Biochemist: A tyrosine sits in the last strand of our target, an enoyl-CoA hydratase from Actinomycetes, facing a 71-residue minibinder.

The target sequence is: MNMSVVKKMSIVAGTMGAAAVLSVVGSPIASANSFSASTQGGTATYDDGGDQFCAFAWNTEGARSVRVTLTAVSRPGPSHDFTDRNTYAGGNAGNTCRSLATAYEDTRYKAVIRGYWGETGTTETTTVYFYS

The starting binder is: MYKLEYDIKVKYIDENGNSVTVIILYSMRSKKELTKKEIFELYKEATKDDPDANFDDDNHLSYKVKRTPLQ

Computed backbone of the complex, before any changes:
């Protein structure tokens, strides 16, 4: 167990309310989070095992794109800004991925995931806070 | 004792009419689950530097928890 500002607790830097909550209830785990999140027209996934964050725009009829911005919020770390576009939006049927393998262990990340739906010209935003 | 994995969500409509979802993923070891009030405090702390996502009330807040027994 590495020394931290709250050695008994694994928390995101700047989350003082979280530290107070955890001291009442239990020990936090600052372990990486694998997840899948939806937005209109696609998904974003983070695979902790491979340290890959992927955006996937559904390859349905009509323009779909999924834009992801990744920023480290608890400490310095790599950032990314990338977009997966389906074939109707000038891309292809696959996904687009970026690596967080060079991020420090226990780094809190903010993913802003923007899904574009061509028929309406609208964007839905899903923001995920997770550990890389 | 359990490993508790929380998926905390807030949904709202921004000033431009766009749908926004904010998700806080958080894990902890504990004998007891957090209450909704404690979950709300965790959400506020996690989003404290994002004024668009940091609300003073828990309207629109929902969450799920996954429990895994620990040895």
């Amino acid at each position: 167990m590495n020394m931290s500002v709250v050695k008994k607790m694994s928390i995101v830097a700047g989350t003082m309310g979280a530290a107070a909550v955890l001291s009442v209830v239990g020990s936090p785990i600052a372990s990486a989070n694998s997840f899948s999140a939806s937005t209109q027209g696609g998904t974003a996934t983070y695979d902790d095992g491979g340290d890959q964050f992927c955006a996937f725009a559904w390859n349905t009829e009509g323009a779909r794109s999924v834009r992801v911005t990744l920023t480290a919020v608890s400490r310095p770390g790599p950032s990314h800004d990338f977009t997966d576009r389906n074939t109707y939006a000038g891309g292809n049927a696959g996904n687009t991925c970026r690596s967080l393998a060079t991020a420090y262990e226990d780094t809190r990340y903010k993913a802003v995931i923007r899904g574009y739906w061509g028929e309406t010209g609208t964007t839905e935003t899903t923001t995920v806070y997770f550990y890389s | 004792m359990y490993k508790l994995e929380y998926d905390i969500k807030v949904k709202y409509i921004d000033e431009n009419g766009n749908s926004v979802t904010v998700i806080i993923l958080y894990s902890m070891r504990s004998k007891k689950e957090l209450t909704k009030k404690e979950i709300f405090e965790l959400y506020k702390e996690a989003t404290k530097d994002d004024p668009d996502a940091n609300f003073d009330d828990d309207n629109h807040l929902s969450y799920k928890v996954k429990r895994t027994p620990l040895q």

How do they meet?

Structural biologist: That tyrosine is target Y129. The binder's second strand pairs with the backbone of target T125, T127 and Y129, then continues along a target loop at S27 and I29. The binder's helix rests against a target helix. All these structures are computed models, and every binding outcome is a prediction drawn from them, not a measurement.

Biochemist: If we introduce V to L at position 22, should we expect the binder to improve?

Structural biologist: No, expect a steep decline. Binder V22 lies against target Y129, and with leucine there is no reliable pose. A compact, beta-branched residue may suit this strand better. The parent sequence, our best so far, stays unchanged.

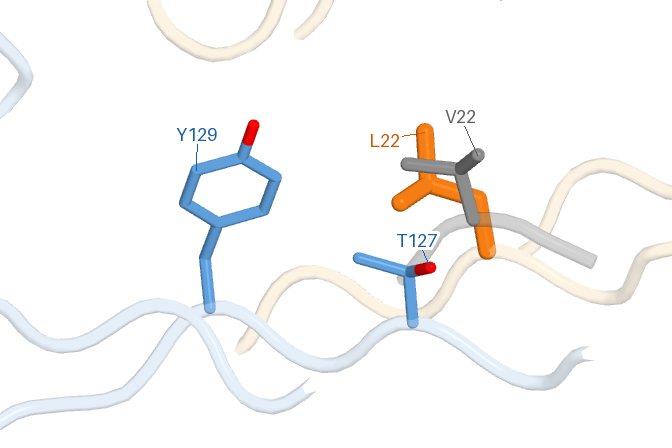
V to L at position 22 beside target T127 and Y129, with the old side chain gray, the new one orange and target residues blue. These views use one predicted model apiece and draw its polar contacts as dashes; the text counts only contacts that most of the models share.

Biochemist: After S to L at position 27, M to P at 28 and E to K at 45, how well does it bind?

Structural biologist: Less well than before, the prediction says. In the parent, binder S27 hydrogen-bonds to target I29, M28 touches target L22, V25 and G26, and E45 meets target G17 and A18. The variant's placement is uncertain, and no single mutation can be blamed.

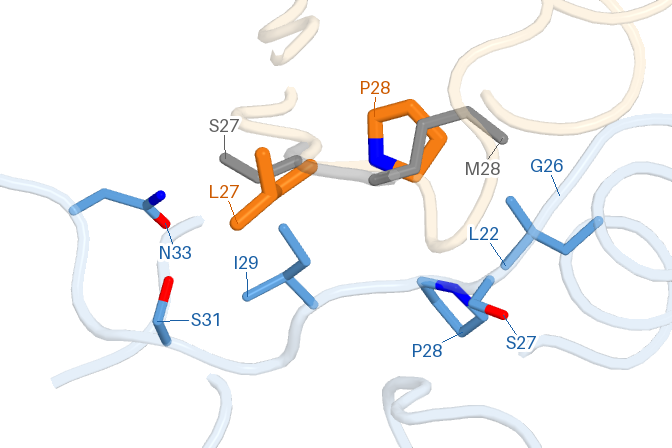
S to L at position 27 and M to P at 28, overlaid on the parent pose near target L22, G26 and I29.

Biochemist: Is binding diminished in the variant with S to Y at position 27?

Structural biologist: Yes, predicted binding is greatly diminished. The serine's bond to target I29 uses its backbone, which tyrosine also offers, yet no dependable pose emerges. Perhaps the large ring fits poorly beside the target loop.

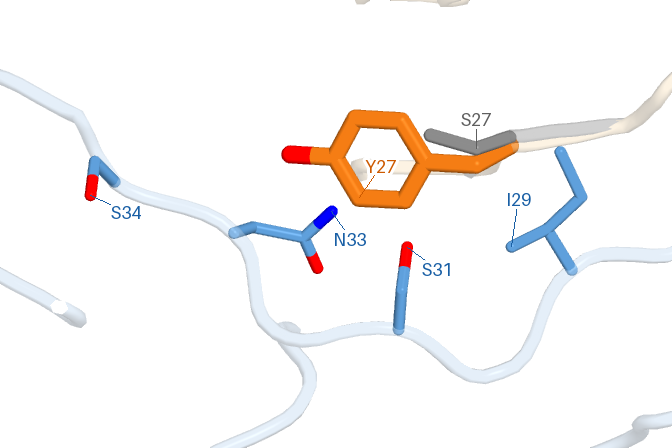
S to Y at position 27, overlaid on the parent pose near target I29, S31 and N33.

Biochemist: Would I to F at position 23, E to Y at 41 and D to Y at 50 be a gain or a loss?

Structural biologist: A large predicted loss. Binder I23 nestles against target T126 and V128, E41 grazes target V21, and D50 forms a salt bridge with target K110. Tyrosine cannot keep that charge pair, but the complex is too uncertain to show which mutation matters.

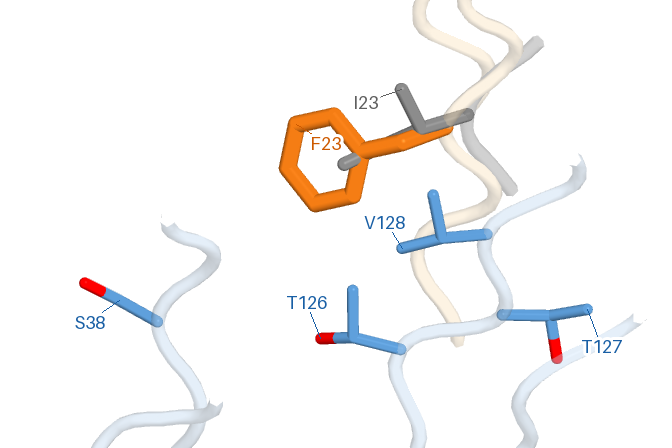
I to F at position 23, overlaid on the parent pose near target T126, T127 and V128.

Biochemist: Judge S to L at position 27 by itself: does binding drop?

Structural biologist: Yes, it drops in the prediction. Leucine is thus harmful even without its earlier companions. I cannot tell whether the backbone bond to target I29 survives, though bulk is again a plausible problem.

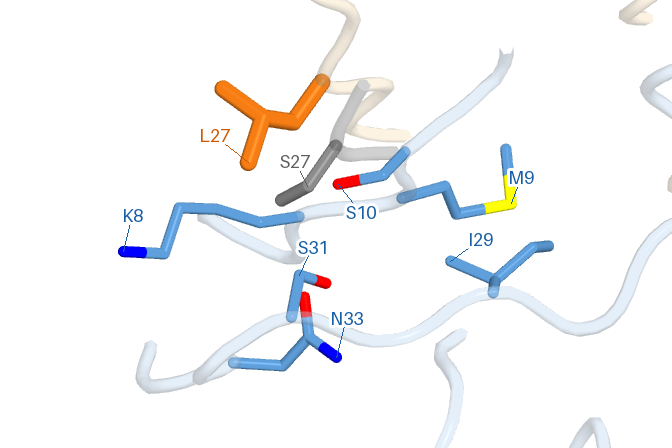
S to L at position 27, with target I29, S31 and N33.

Biochemist: True or false: T to W at position 21, I to V at 23 and K to R at 48 would boost affinity.

Structural biologist: False; predicted affinity goes down sharply. Binder T21 and I23 both pair with the target strand and touch its T126, while K48 has no lasting contact. The variant finds no convincing placement. Reshaping the paired strand may be responsible, but the mutations are not separated.

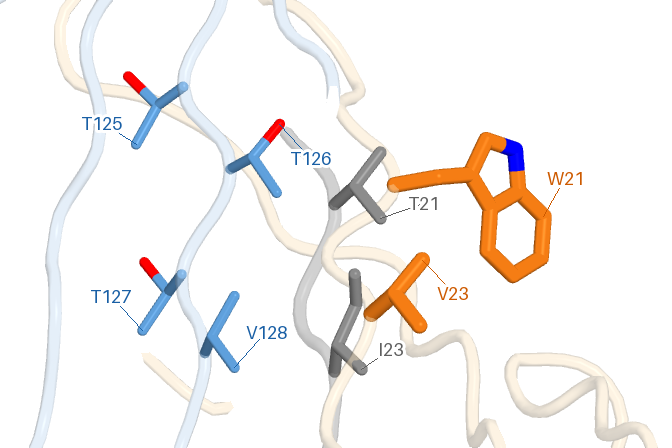
T to W at position 21 and I to V at 23, overlaid on the parent pose along target T125 to V128.

Biochemist: If we introduce I to M at position 24, Y to I at 26 and S to G at 27, should we expect improvement?

Structural biologist: No, expect a large decline. Binder I24 leans on target Y129, Y26 on target L22 and P28, and S27 bonds to target I29. Losing a ring while adding flexibility could unsettle this stretch, though the new contacts cannot be read reliably.

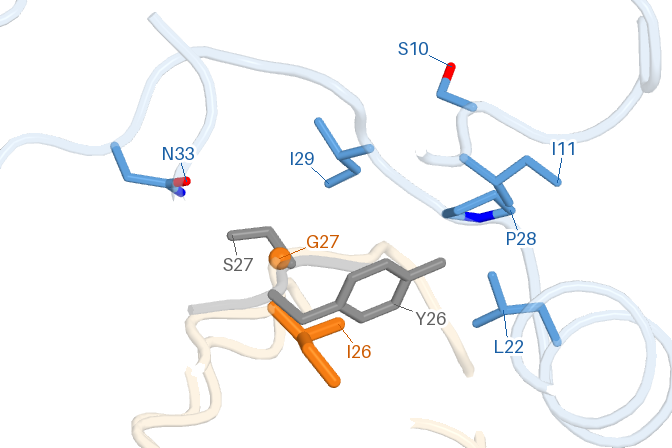
Y to I at position 26 and S to G at 27, overlaid on the parent pose near target L22, P28 and I29.

Biochemist: After I to Y at position 23 alone, how well does it bind?

Structural biologist: Far less well, by prediction. Isoleucine sits against target T126 and V128 while its backbone pairs with T127 and Y129. Tyrosine gives no trustworthy pose, suggesting that the space suits an aliphatic side chain better than a large ring.

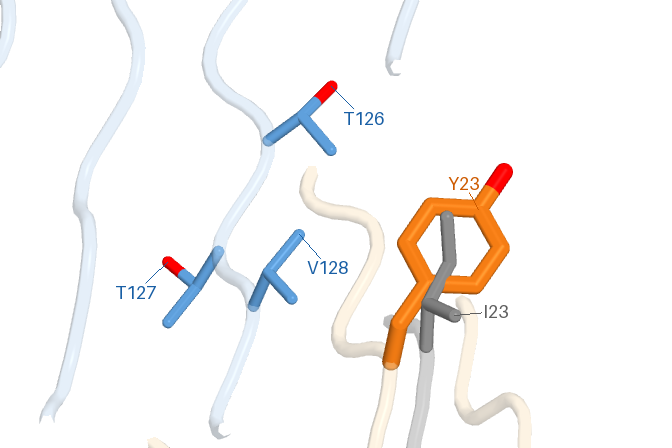
I to Y at position 23, with target T126, T127 and V128.

Biochemist: Is binding diminished with S to P at position 27?

Structural biologist: No; predicted binding is enhanced, and this becomes the parent sequence. Proline keeps the backbone bond to target I29 and adds packing against target Y131. Its compact ring may fit where leucine and tyrosine do not, while restraining the backbone. The pose shifts, so binder M28 and S30 lose their contacts with target V25, and binder E38 leaves target V21.

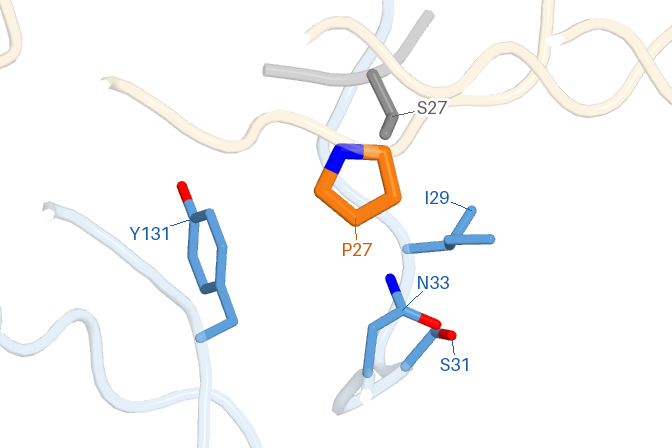
S to P at position 27, with target I29, S31, N33 and Y131.

Biochemist: Would S to T at position 30 be a gain or a loss?

Structural biologist: A predicted loss. On this parent, neither residue contacts the target steadily. The binder moves and its E45 picks up target A18, but the contacts don't explain the decline.

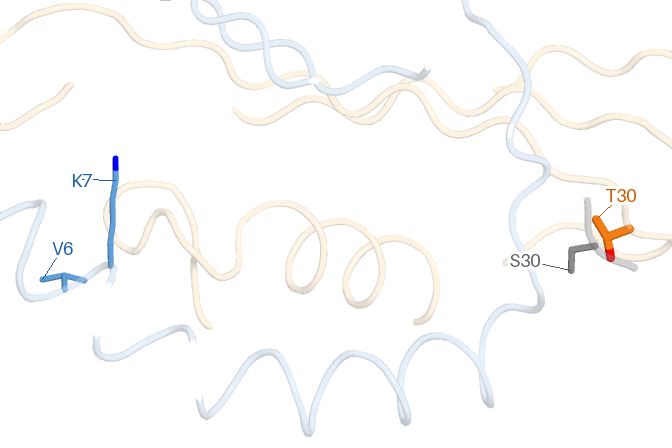
S to T at position 30, with target V6 and K7.

Biochemist: Judge Y to G at position 26: does binding drop?

Structural biologist: Yes, computed binding drops steeply. Binder Y26 rests against target P28, a favorable meeting of aromatic and proline rings. Glycine leaves the pose undetermined, perhaps because it both removes that surface and loosens the strand.

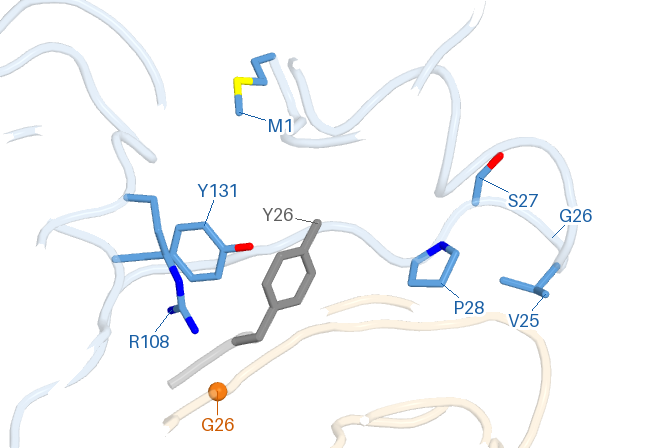
Y to G at position 26, with target V25 to P28, R108 and Y131.

Biochemist: True or false: R to K at position 29 would boost affinity.

Structural biologist: False; predicted affinity stays about level. Both long, positive side chains lie against target I29. Lysine shows a backbone bond to target S27 in a shifted pose, without evident benefit, so arginine stays.

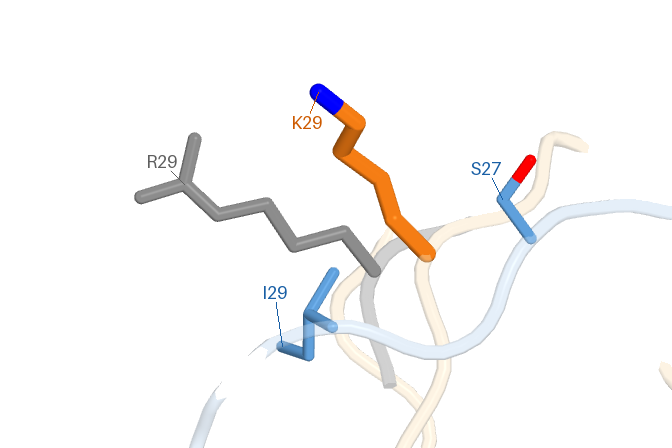
R to K at position 29, with target S27 and I29.

Biochemist: If we introduce E to Y at position 41, should we expect improvement?

Structural biologist: No, expect no meaningful change. This glutamate on the binder's helix has no stable partner, whereas tyrosine reaches target A19 as the pose adjusts. An extra contact need not help, and the mutation is not kept.

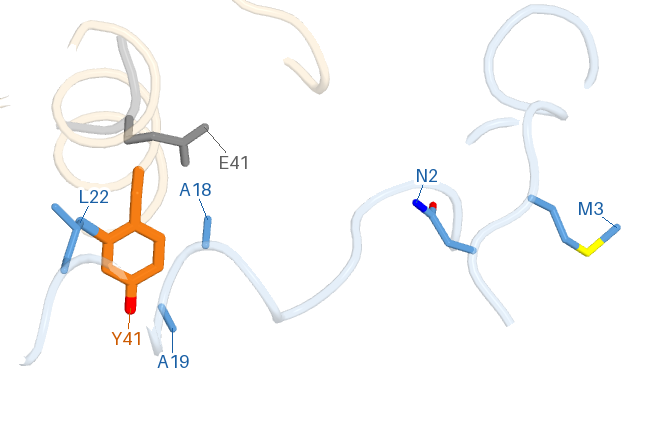
E to Y at position 41, with target A18, A19 and L22.

Biochemist: After V to L at position 20, how well does it bind?

Structural biologist: It is expected to bind less well. Valine only brushes target T125, while leucine packs against it and the binder shifts. As at position 22, losing a beta-branched strand residue may be the cost.

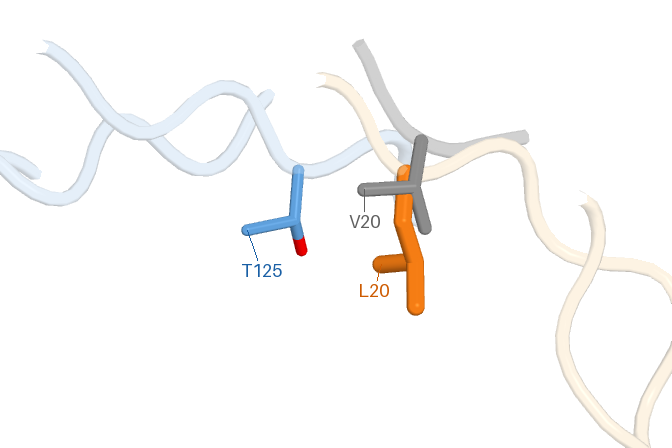
V to L at position 20, with target T125.

Biochemist: Is binding diminished with A to E at position 46?

Structural biologist: No; it is enhanced in the model. Alanine on the binder's helix scarcely reaches target Y129, whereas glutamate forms a salt bridge with target R108, the likely source of the gain. As the pose moves, binder S19 gains packing with target E124, and binder I23 loses it with target T126. This is the new parent sequence.

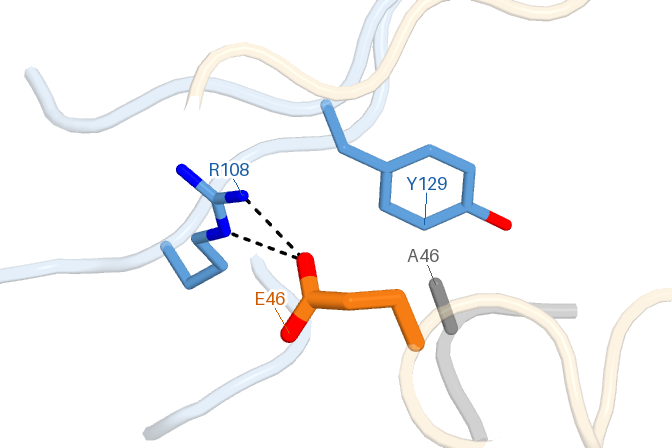
A to E at position 46, with target R108 and Y129.

Biochemist: Would Y to F at position 12, S to K at 19 and S to A at 30 be a gain or a loss?

Structural biologist: A predicted gain, and all three carry forward. Binder position 12 still makes no steady contact, and A30 only skims target V25 and G26. Binder K19 keeps serine's backbone bond to target T125 and its packing with E124, while binder I23 regains target T126. A positive charge near target E124 might help, but no salt bridge appears, and no mutation can take sole credit.

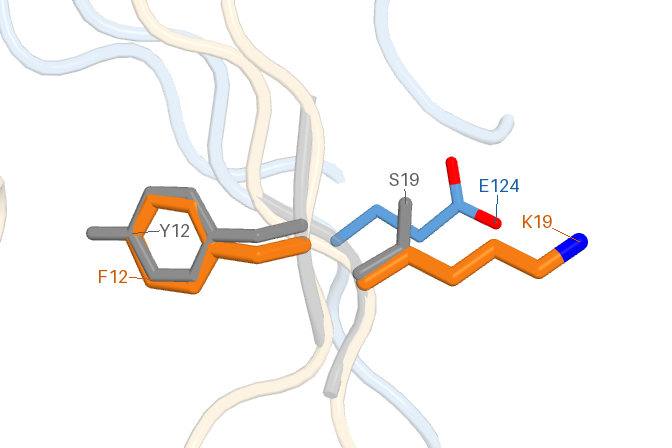
S to K at position 19 and Y to F at 12, with target E124.

Biochemist: Judge N to K at position 54: does binding drop?

Structural biologist: No, predicted binding holds steady. Neither residue in this binder loop engages the target consistently, and the parent sequence stands.

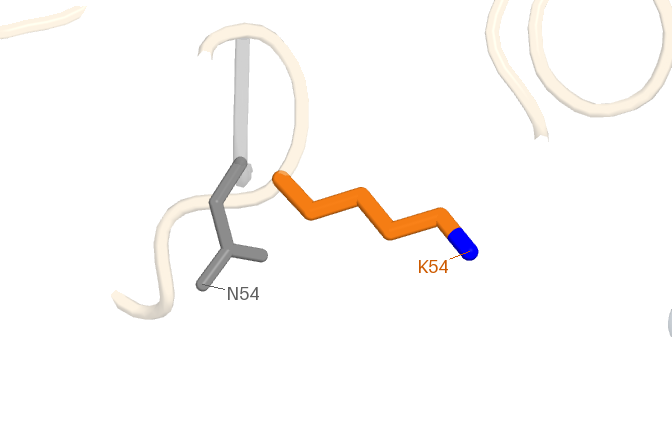
N to K at position 54, with no target residue close enough to draw.

Biochemist: Which design comes out best?

Structural biologist: The one carrying F12, K19, P27, A30 and E46. It has a confidently modelled interface and is predicted to bind far better than the start.

Its sequence is: MYKLEYDIKVKFIDENGNKVTVIILYPMRAKKELTKKEIFELYKEETKDDPDANFDDDNHLSYKVKRTPLQ

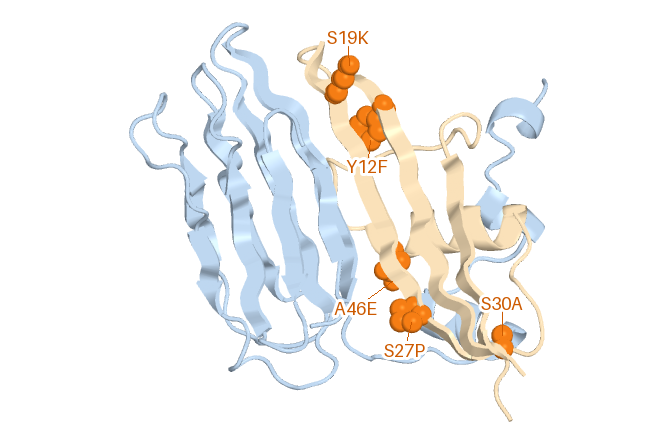
The whole final complex, with the target pale blue, the binder pale orange and side chains that differ from the start as orange spheres.

Biochemist: So what does this target want from a binder?

Structural biologist: The predictions favor a strand whose backbone, at binder positions 19, 21, 23 and 25, pairs with target T125, T127 and Y129. They favor beta-branched V20, V22 and I23, with binder L25 covering target F35, V128 and F130. Along the target loop, they favor an aromatic residue at binder position 26 against target P28, and proline at 27 against target I29 and Y131. Acidic residues at binder positions 46 and 50 complement target R108 and K110. They argue against leucine at 20 or 22, a large ring at 23, glycine at 26, and leucine or tyrosine at 27.